# Side-chain replacements in a nanobody against an OmpR/PhoB-type domain-containing protein

The target was an OmpR/PhoB-type domain-containing protein from Erysipelotrichaceae.

Target sequence: MNQNLENAIVLQDGLFYDPDLEEIVFNEKKLPLTFSQQKVVRTLLDQKGAVVNRKALMQELWQTDTYISEGSLTTCVSRLRSRLKNLGMPDPIRTKKGIGYYIP

Starting nanobody, numbered sequentially: QVQLQESGGGLVQPGGSLRLSCAASGDISNYLQMGWYRQSPGKQRELVATILGSGGTYHVYSVKGRFTISRENAKNAWYLQMNSLKPEDTGVYYCHAARSLSRRSWGQGTQVTVSS

Predicted structure:
């Protein structure tokens, strides 16, 4: 049986991010990430422990696209959180109200 | 980037103890995580334990309560204390460090053999 977690990042006890498959894994449950959700998670992990402010995170998501509203980021994070909750998975993302997001 | 060197492997009887050490050639204080993996003959390399940049630890179920990961940032090192060793713990143990999702380093491996 192949276990393909060699590159996984431990987010907290029992919770993993698998960058090869772009999934969040909790115990044996798997949550495939959408493209936007992948970019959010990757950006927060590259600065793990630090708050990534909303403007910086939006710039990473769209890089050259200045017309993207702040509502798009909020919706992306909210949908990821709903998907985690629906599967009974912990939420690794924290909000710094009025500033941005981070993964501790 | 950093070079990793394991030490502390060897032959030990069931119930015995070993302490593995991993020394990094540079500063690891801002890394995402540092960890230990093992590879048994004929199997894929598997995670054993991880210490997060934040200080939290994770141990796989099969070693929880027997193995303890720790680190010394001042020495750019982390360790795996292995107690109550069993024959099924036999394998090559690798240290691993992730600076970021794409910037990872592996050691060369150290053999741990648990047999009577």

All structures and outcomes described here were predicted by a structural model and remain experimentally unverified.

## Y31→F + S100→T

In the starting binder, Y31 in CDR1 had no steady target contact, and S100 in CDR3 grazed the target's D46. Predicted binding was stronger with both replaced, and this mutant became the best design so far. F31 brushed the target's K48, while T100 made no lasting contact. The binder's L32 and Q33 gained packing against I9 and V10, respectively, although Q33 lost a hydrogen bond to the A8 backbone. Closer packing may explain the gain, but neither replacement could be credited alone.

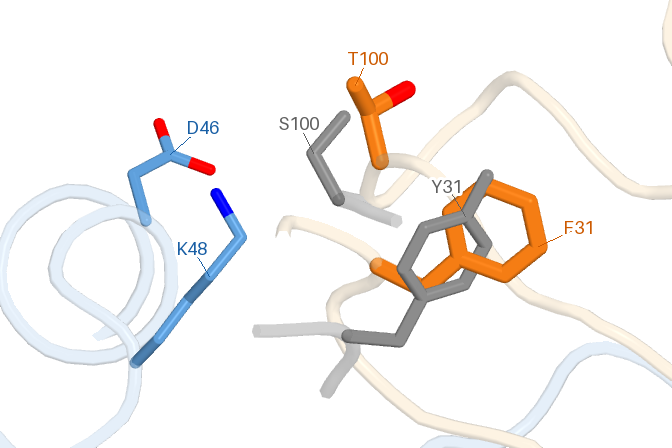
Y31→F + S100→T near the target's D46 and K48, with old side chains gray, new ones orange and target residues blue. These views use one predicted model apiece and draw its polar contacts as dashes; the text goes by what most predictions agree on, which may be fewer bonds.

## R104→H

The binder's R104, in CDR3, lay against the target's N7 and hydrogen-bonded to its backbone. Histidine scored far below the best design so far and was dropped. H104 kept the packing without the hydrogen bond, and the binder's L32 lost contact with K48. In this setting, the shorter side chain apparently could not reach a backbone partner.

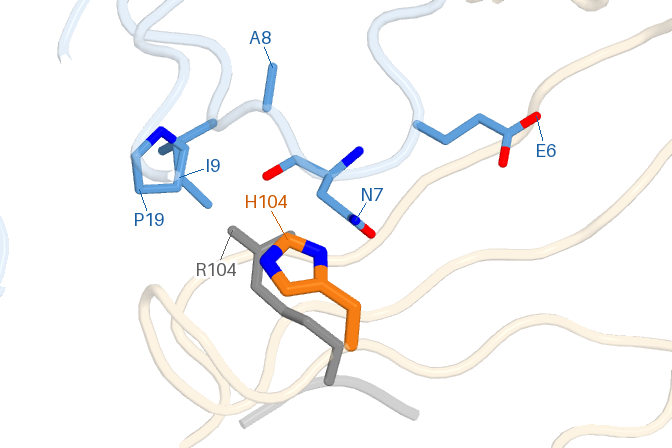
R104→H beside target residues E6, N7 and A8.

## L101→N

L101 in CDR3 nestled among the target's I9, Y17, R42 and L45. Asparagine was predicted to destabilize the complex severely, and leucine stayed. No reliable binding mode emerged, probably because a polar amide was a poor match for this largely hydrophobic patch.

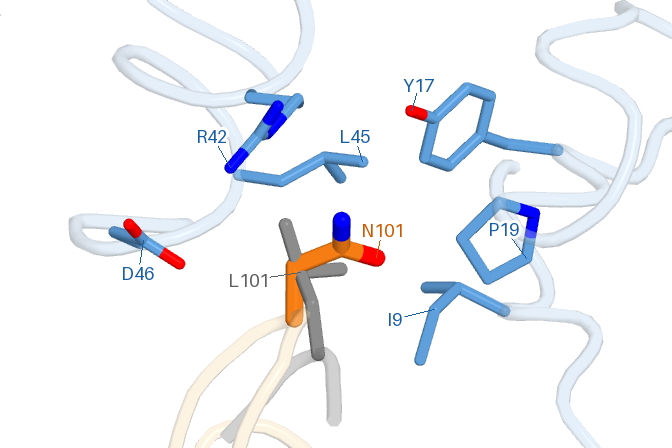
L101→N among target residues I9, Y17, R42 and L45.

## R104→L

Leucine was next substituted for the binder's R104, which packed and hydrogen-bonded at the target's N7. Predicted affinity decreased sharply, so the mutant was discarded. Its placement was uncertain, but a leucine side chain cannot donate a hydrogen bond, which this loop may have required.

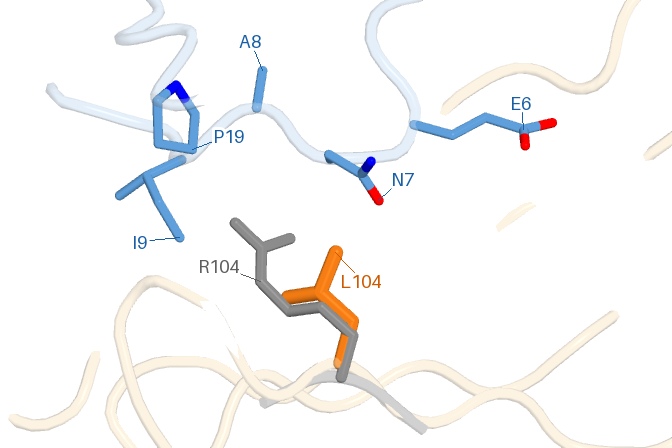
R104→L laid onto the earlier design's pose, near target residues E6, N7 and A8.

## Q33→F

Q33 in CDR1 rested on the target's I9 and V10 and hydrogen-bonded to the V10 backbone. Phenylalanine was predicted to be highly damaging and was rejected. The model could not settle on a pose. Although these neighbors were hydrophobic, a bulky ring presumably could not replace an amide paired with the strand's backbone.

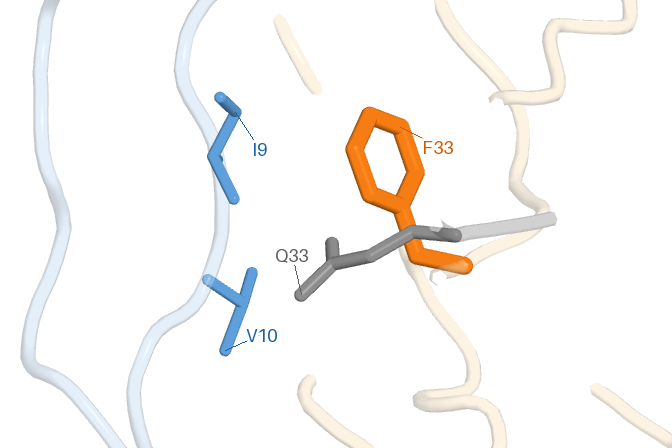
Q33→F beside the target's I9 and V10.

## Y58→L

Y58 in CDR2 contacted the target's V10 and D13. Leucine was predicted to be advantageous, and this mutant became the best design so far. L58 lay against Q12 and D13. The binder's framework residues L47 and V60 gained contacts with V10 and D13, respectively, and its S54 formed a backbone-to-backbone hydrogen bond with K48, although L101 lost Y17. Removing the ring probably let the surrounding surface sit closer.

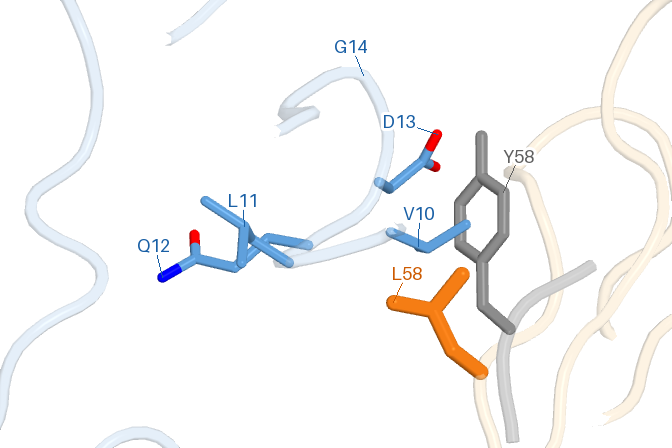
Y58→L near target residues V10, Q12 and D13.

## S102→R

S102 in CDR3 had no persistent partner on the target. Arginine was predicted to be tolerated, scoring about level with the best design so far, and was not adopted. R102 packed against the target's P19, hydrogen-bonded to its backbone and formed salt bridges with D20 and E22. Repulsion from the target's nearby R42, together with the cost of desolvating charges, may have cancelled these gains.

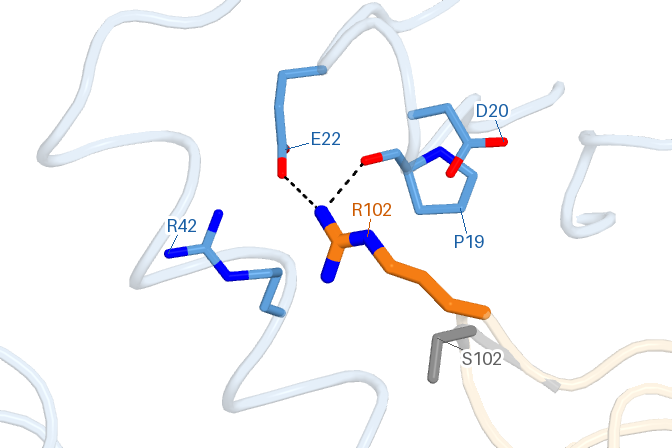
R102, from the S102→R replacement, among the target's P19, D20, E22 and R42.

## T50→A + L52→H

T50 and L52, both in CDR2, leaned on the target's V10. Predicted binding was much weaker in the double mutant, which was set aside. A50 only skimmed V10, and H52 loosely touched I9, V10, L45 and P104. The binder's L58 and L101 gained contacts with V10 and Y17, respectively, but its S54 lost the target's P104 and its R104 lost a salt bridge to D20. Poorer hydrophobic packing was a plausible cause, although the replacements were not tested separately.

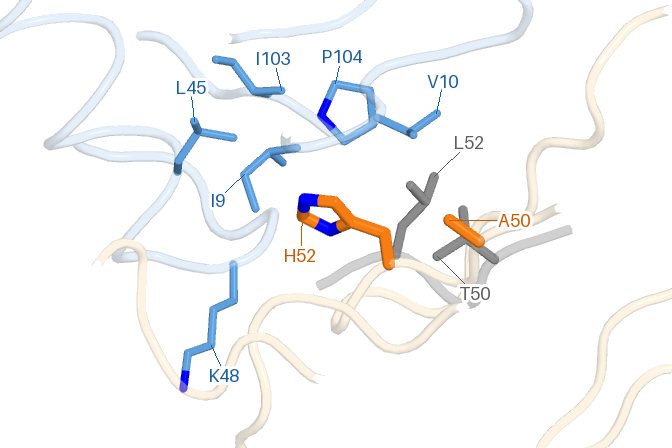
T50→A + L52→H near target residues I9, V10, L45 and P104.

## F31→Q + R104→Y

The binder's F31 lightly touched the target's K48, while its R104 now packed against N7 and paired with D20. Together, the replacements were predicted to destabilize the complex greatly, and neither was kept. No dependable structure was obtained. Losing the salt bridge may have contributed, but the effect could not be assigned to either position.

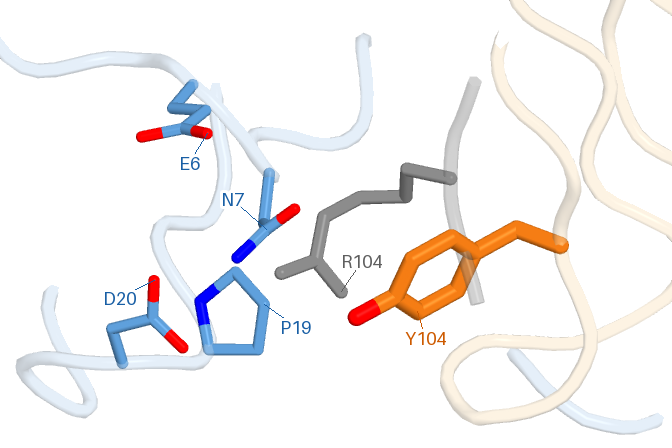
R104→Y near target residues E6, N7, P19 and D20.

## R104→H in the L58 background

Histidine again replaced the binder's R104, which in this background met the target's N7 and formed the D20 salt bridge. Predicted affinity increased, making this mutant the best design so far. H104 packed against N7 and hydrogen-bonded to the backbones of E6 and N7, so the salt bridge was evidently dispensable. The earlier histidine mutant differed only in having Y58, suggesting that L58 altered the seating enough to bring these backbone groups within reach.

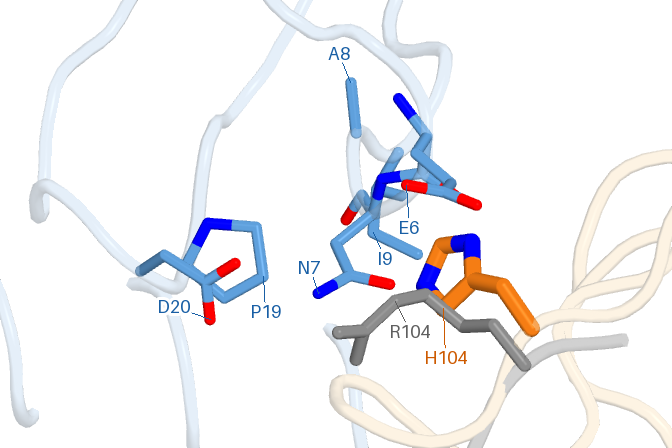
R104→H beside target residues E6, N7, A8 and D20.

## H96→E

H96 in CDR3 made only glancing contact with the target's E6 and A8. The glutamate mutant scored far below the best design so far and was abandoned. E96 found no stable partner, the binder shifted, and its L52 lost contact with the target's P104. Repulsion from E6 may have driven the movement.

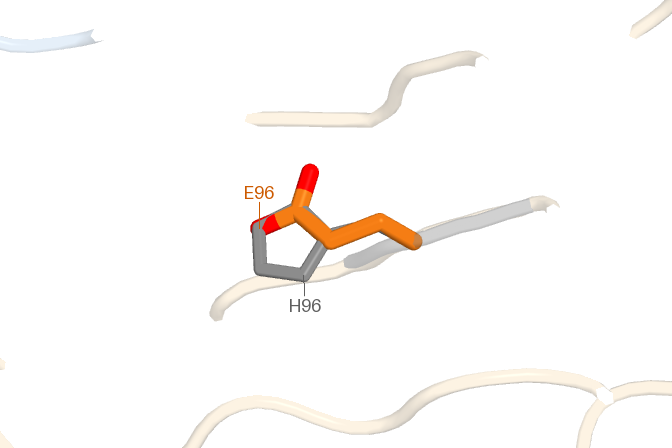
H96→E with the old binder laid onto the new pose, and no target residue close enough to be drawn.

## F31→D + L101→Y

The binder's F31 brushed the target's K48, and its L101 packed against I9, R42 and L45. This pair of replacements was predicted to be severely damaging and was not retained. The binding mode was unresolved. Tyrosine may have crowded the patch that leucine filled, but the new charge at position 31 could also have been responsible.

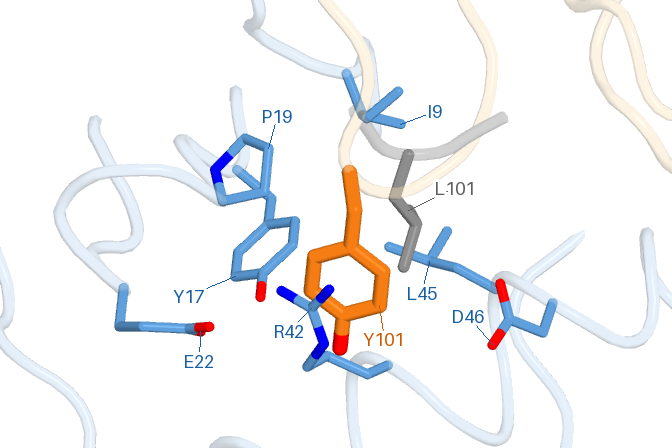
L101→Y laid onto the earlier design's pose, near target residues I9, R42 and L45.

## N30→Y

N30 in CDR1 used its backbone to hydrogen-bond with the target's K48. With tyrosine, predicted binding was far weaker, so asparagine remained. No trustworthy pose was found. Because tyrosine has the same backbone groups, the contact alone did not explain the loss; the loop's shape may have changed.

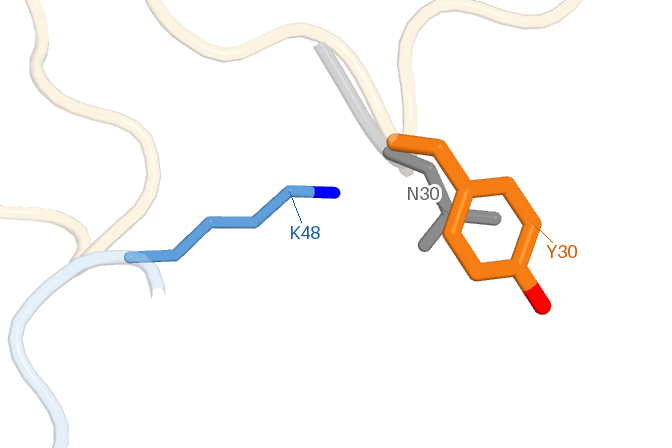
N30→Y laid onto the earlier design's pose, beside the target's K48.

## Q33→K

The binder's Q33 still packed against the target's I9 and V10 and bonded to the V10 backbone. Lysine caused a steep decrease in predicted affinity and was discarded. Like phenylalanine, it left the pose undefined, suggesting that the site needed a slim, neutral amide, which can both donate and accept hydrogen bonds.

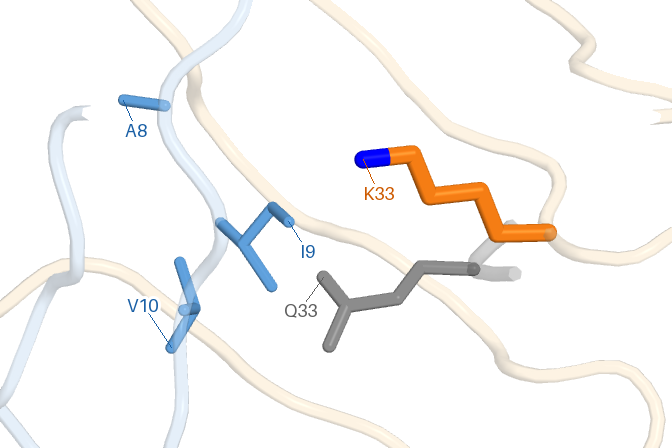
Q33→K beside target residues A8, I9 and V10.

## L58→N

The binder's L58 lay against the target's Q12 and D13. Asparagine was predicted to destabilize the complex markedly, and leucine was retained. N58 touched only Q12. The binder's S54 gained a hydrogen bond to the K48 backbone but lost the target's P104, while N30 lost its bond to K48 and Q33 its packing on I9. Considered alongside tyrosine, this suggested that a medium-sized nonpolar side chain seated the binder best.

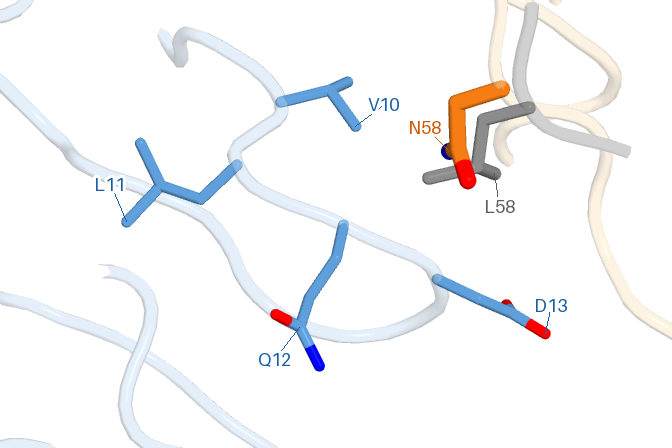
L58→N near target residues V10, Q12 and D13.

## L52→Y

L52 in CDR2 now rested on the target's P104. Tyrosine scored far below the best design so far and was rejected. The model gave no convincing arrangement, perhaps because the site could not accommodate a rigid ring, as the earlier histidine-containing double mutant had also hinted.

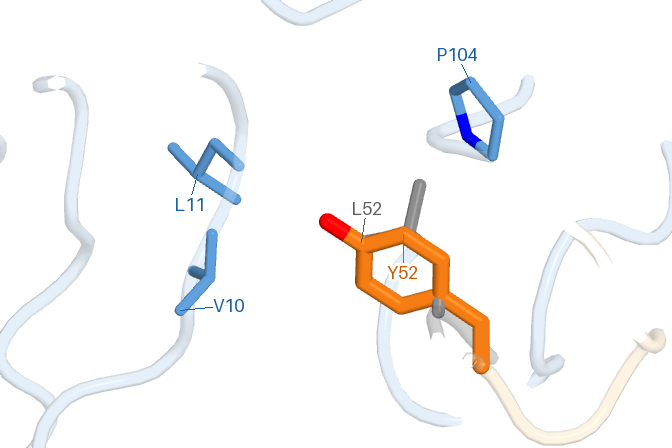
L52→Y laid onto the earlier design's pose, near the target's V10, L11 and P104.

## L32→A

L32 in CDR1 packed against the target's K48. Predicted binding was much weaker with alanine, which was not kept. The complex could not be modelled reliably. A methyl group was probably too small to cover the aliphatic part of the lysine or to support the loop.

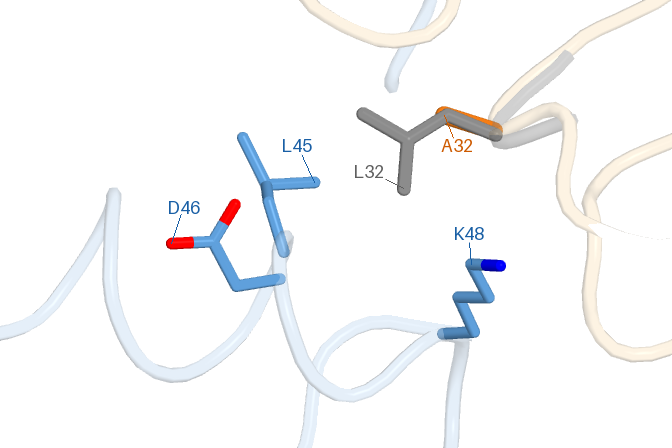
L32→A laid onto the earlier design's pose, near target residues L45, D46 and K48.

## The final design and the target's preferences

The best design overall carried Y31→F + Y58→L + S100→T + R104→H. It scored far above the starting nanobody, and its interface was predicted with confidence.

Final sequence: QVQLQESGGGLVQPGGSLRLSCAASGDISNFLQMGWYRQSPGKQRELVATILGSGGTLHVYSVKGRFTISRENAKNAWYLQMNSLKPEDTGVYYCHAARTLSRHSWGQGTQVTVSS

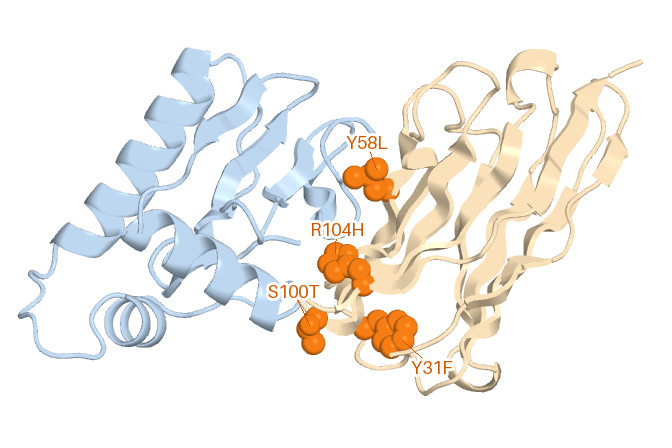
The final complex, with the target pale blue, the binder pale orange and side chains that differ from the start as orange spheres.

The predictions favored a binder that covered the target's I9–V10 strand with compact side chains and hydrogen-bonded to its backbone. The binder's Q33 did both, supported by L47 and T50 on V10. Leucine was preferred at binder position 101 against I9, R42 and L45, at 32 against K48, at 52 against P104, and at 58 against Q12 and D13. The binder's N30 and S54 added backbone hydrogen bonds to K48. At binder position 104, the model favored a side chain able to bond to the backbone around E6 and N7, with histidine surpassing arginine only once L58 was present.

The predictions argued against aromatic rings at binder positions 30, 33, 52 and 58, asparagine at 58 or 101, alanine at 32, lysine at 33, glutamate at 96 and leucine at 104. Extra salt bridges from position 102 brought no predicted benefit, suggesting that close packing and backbone hydrogen bonds mattered more to this target than added charge.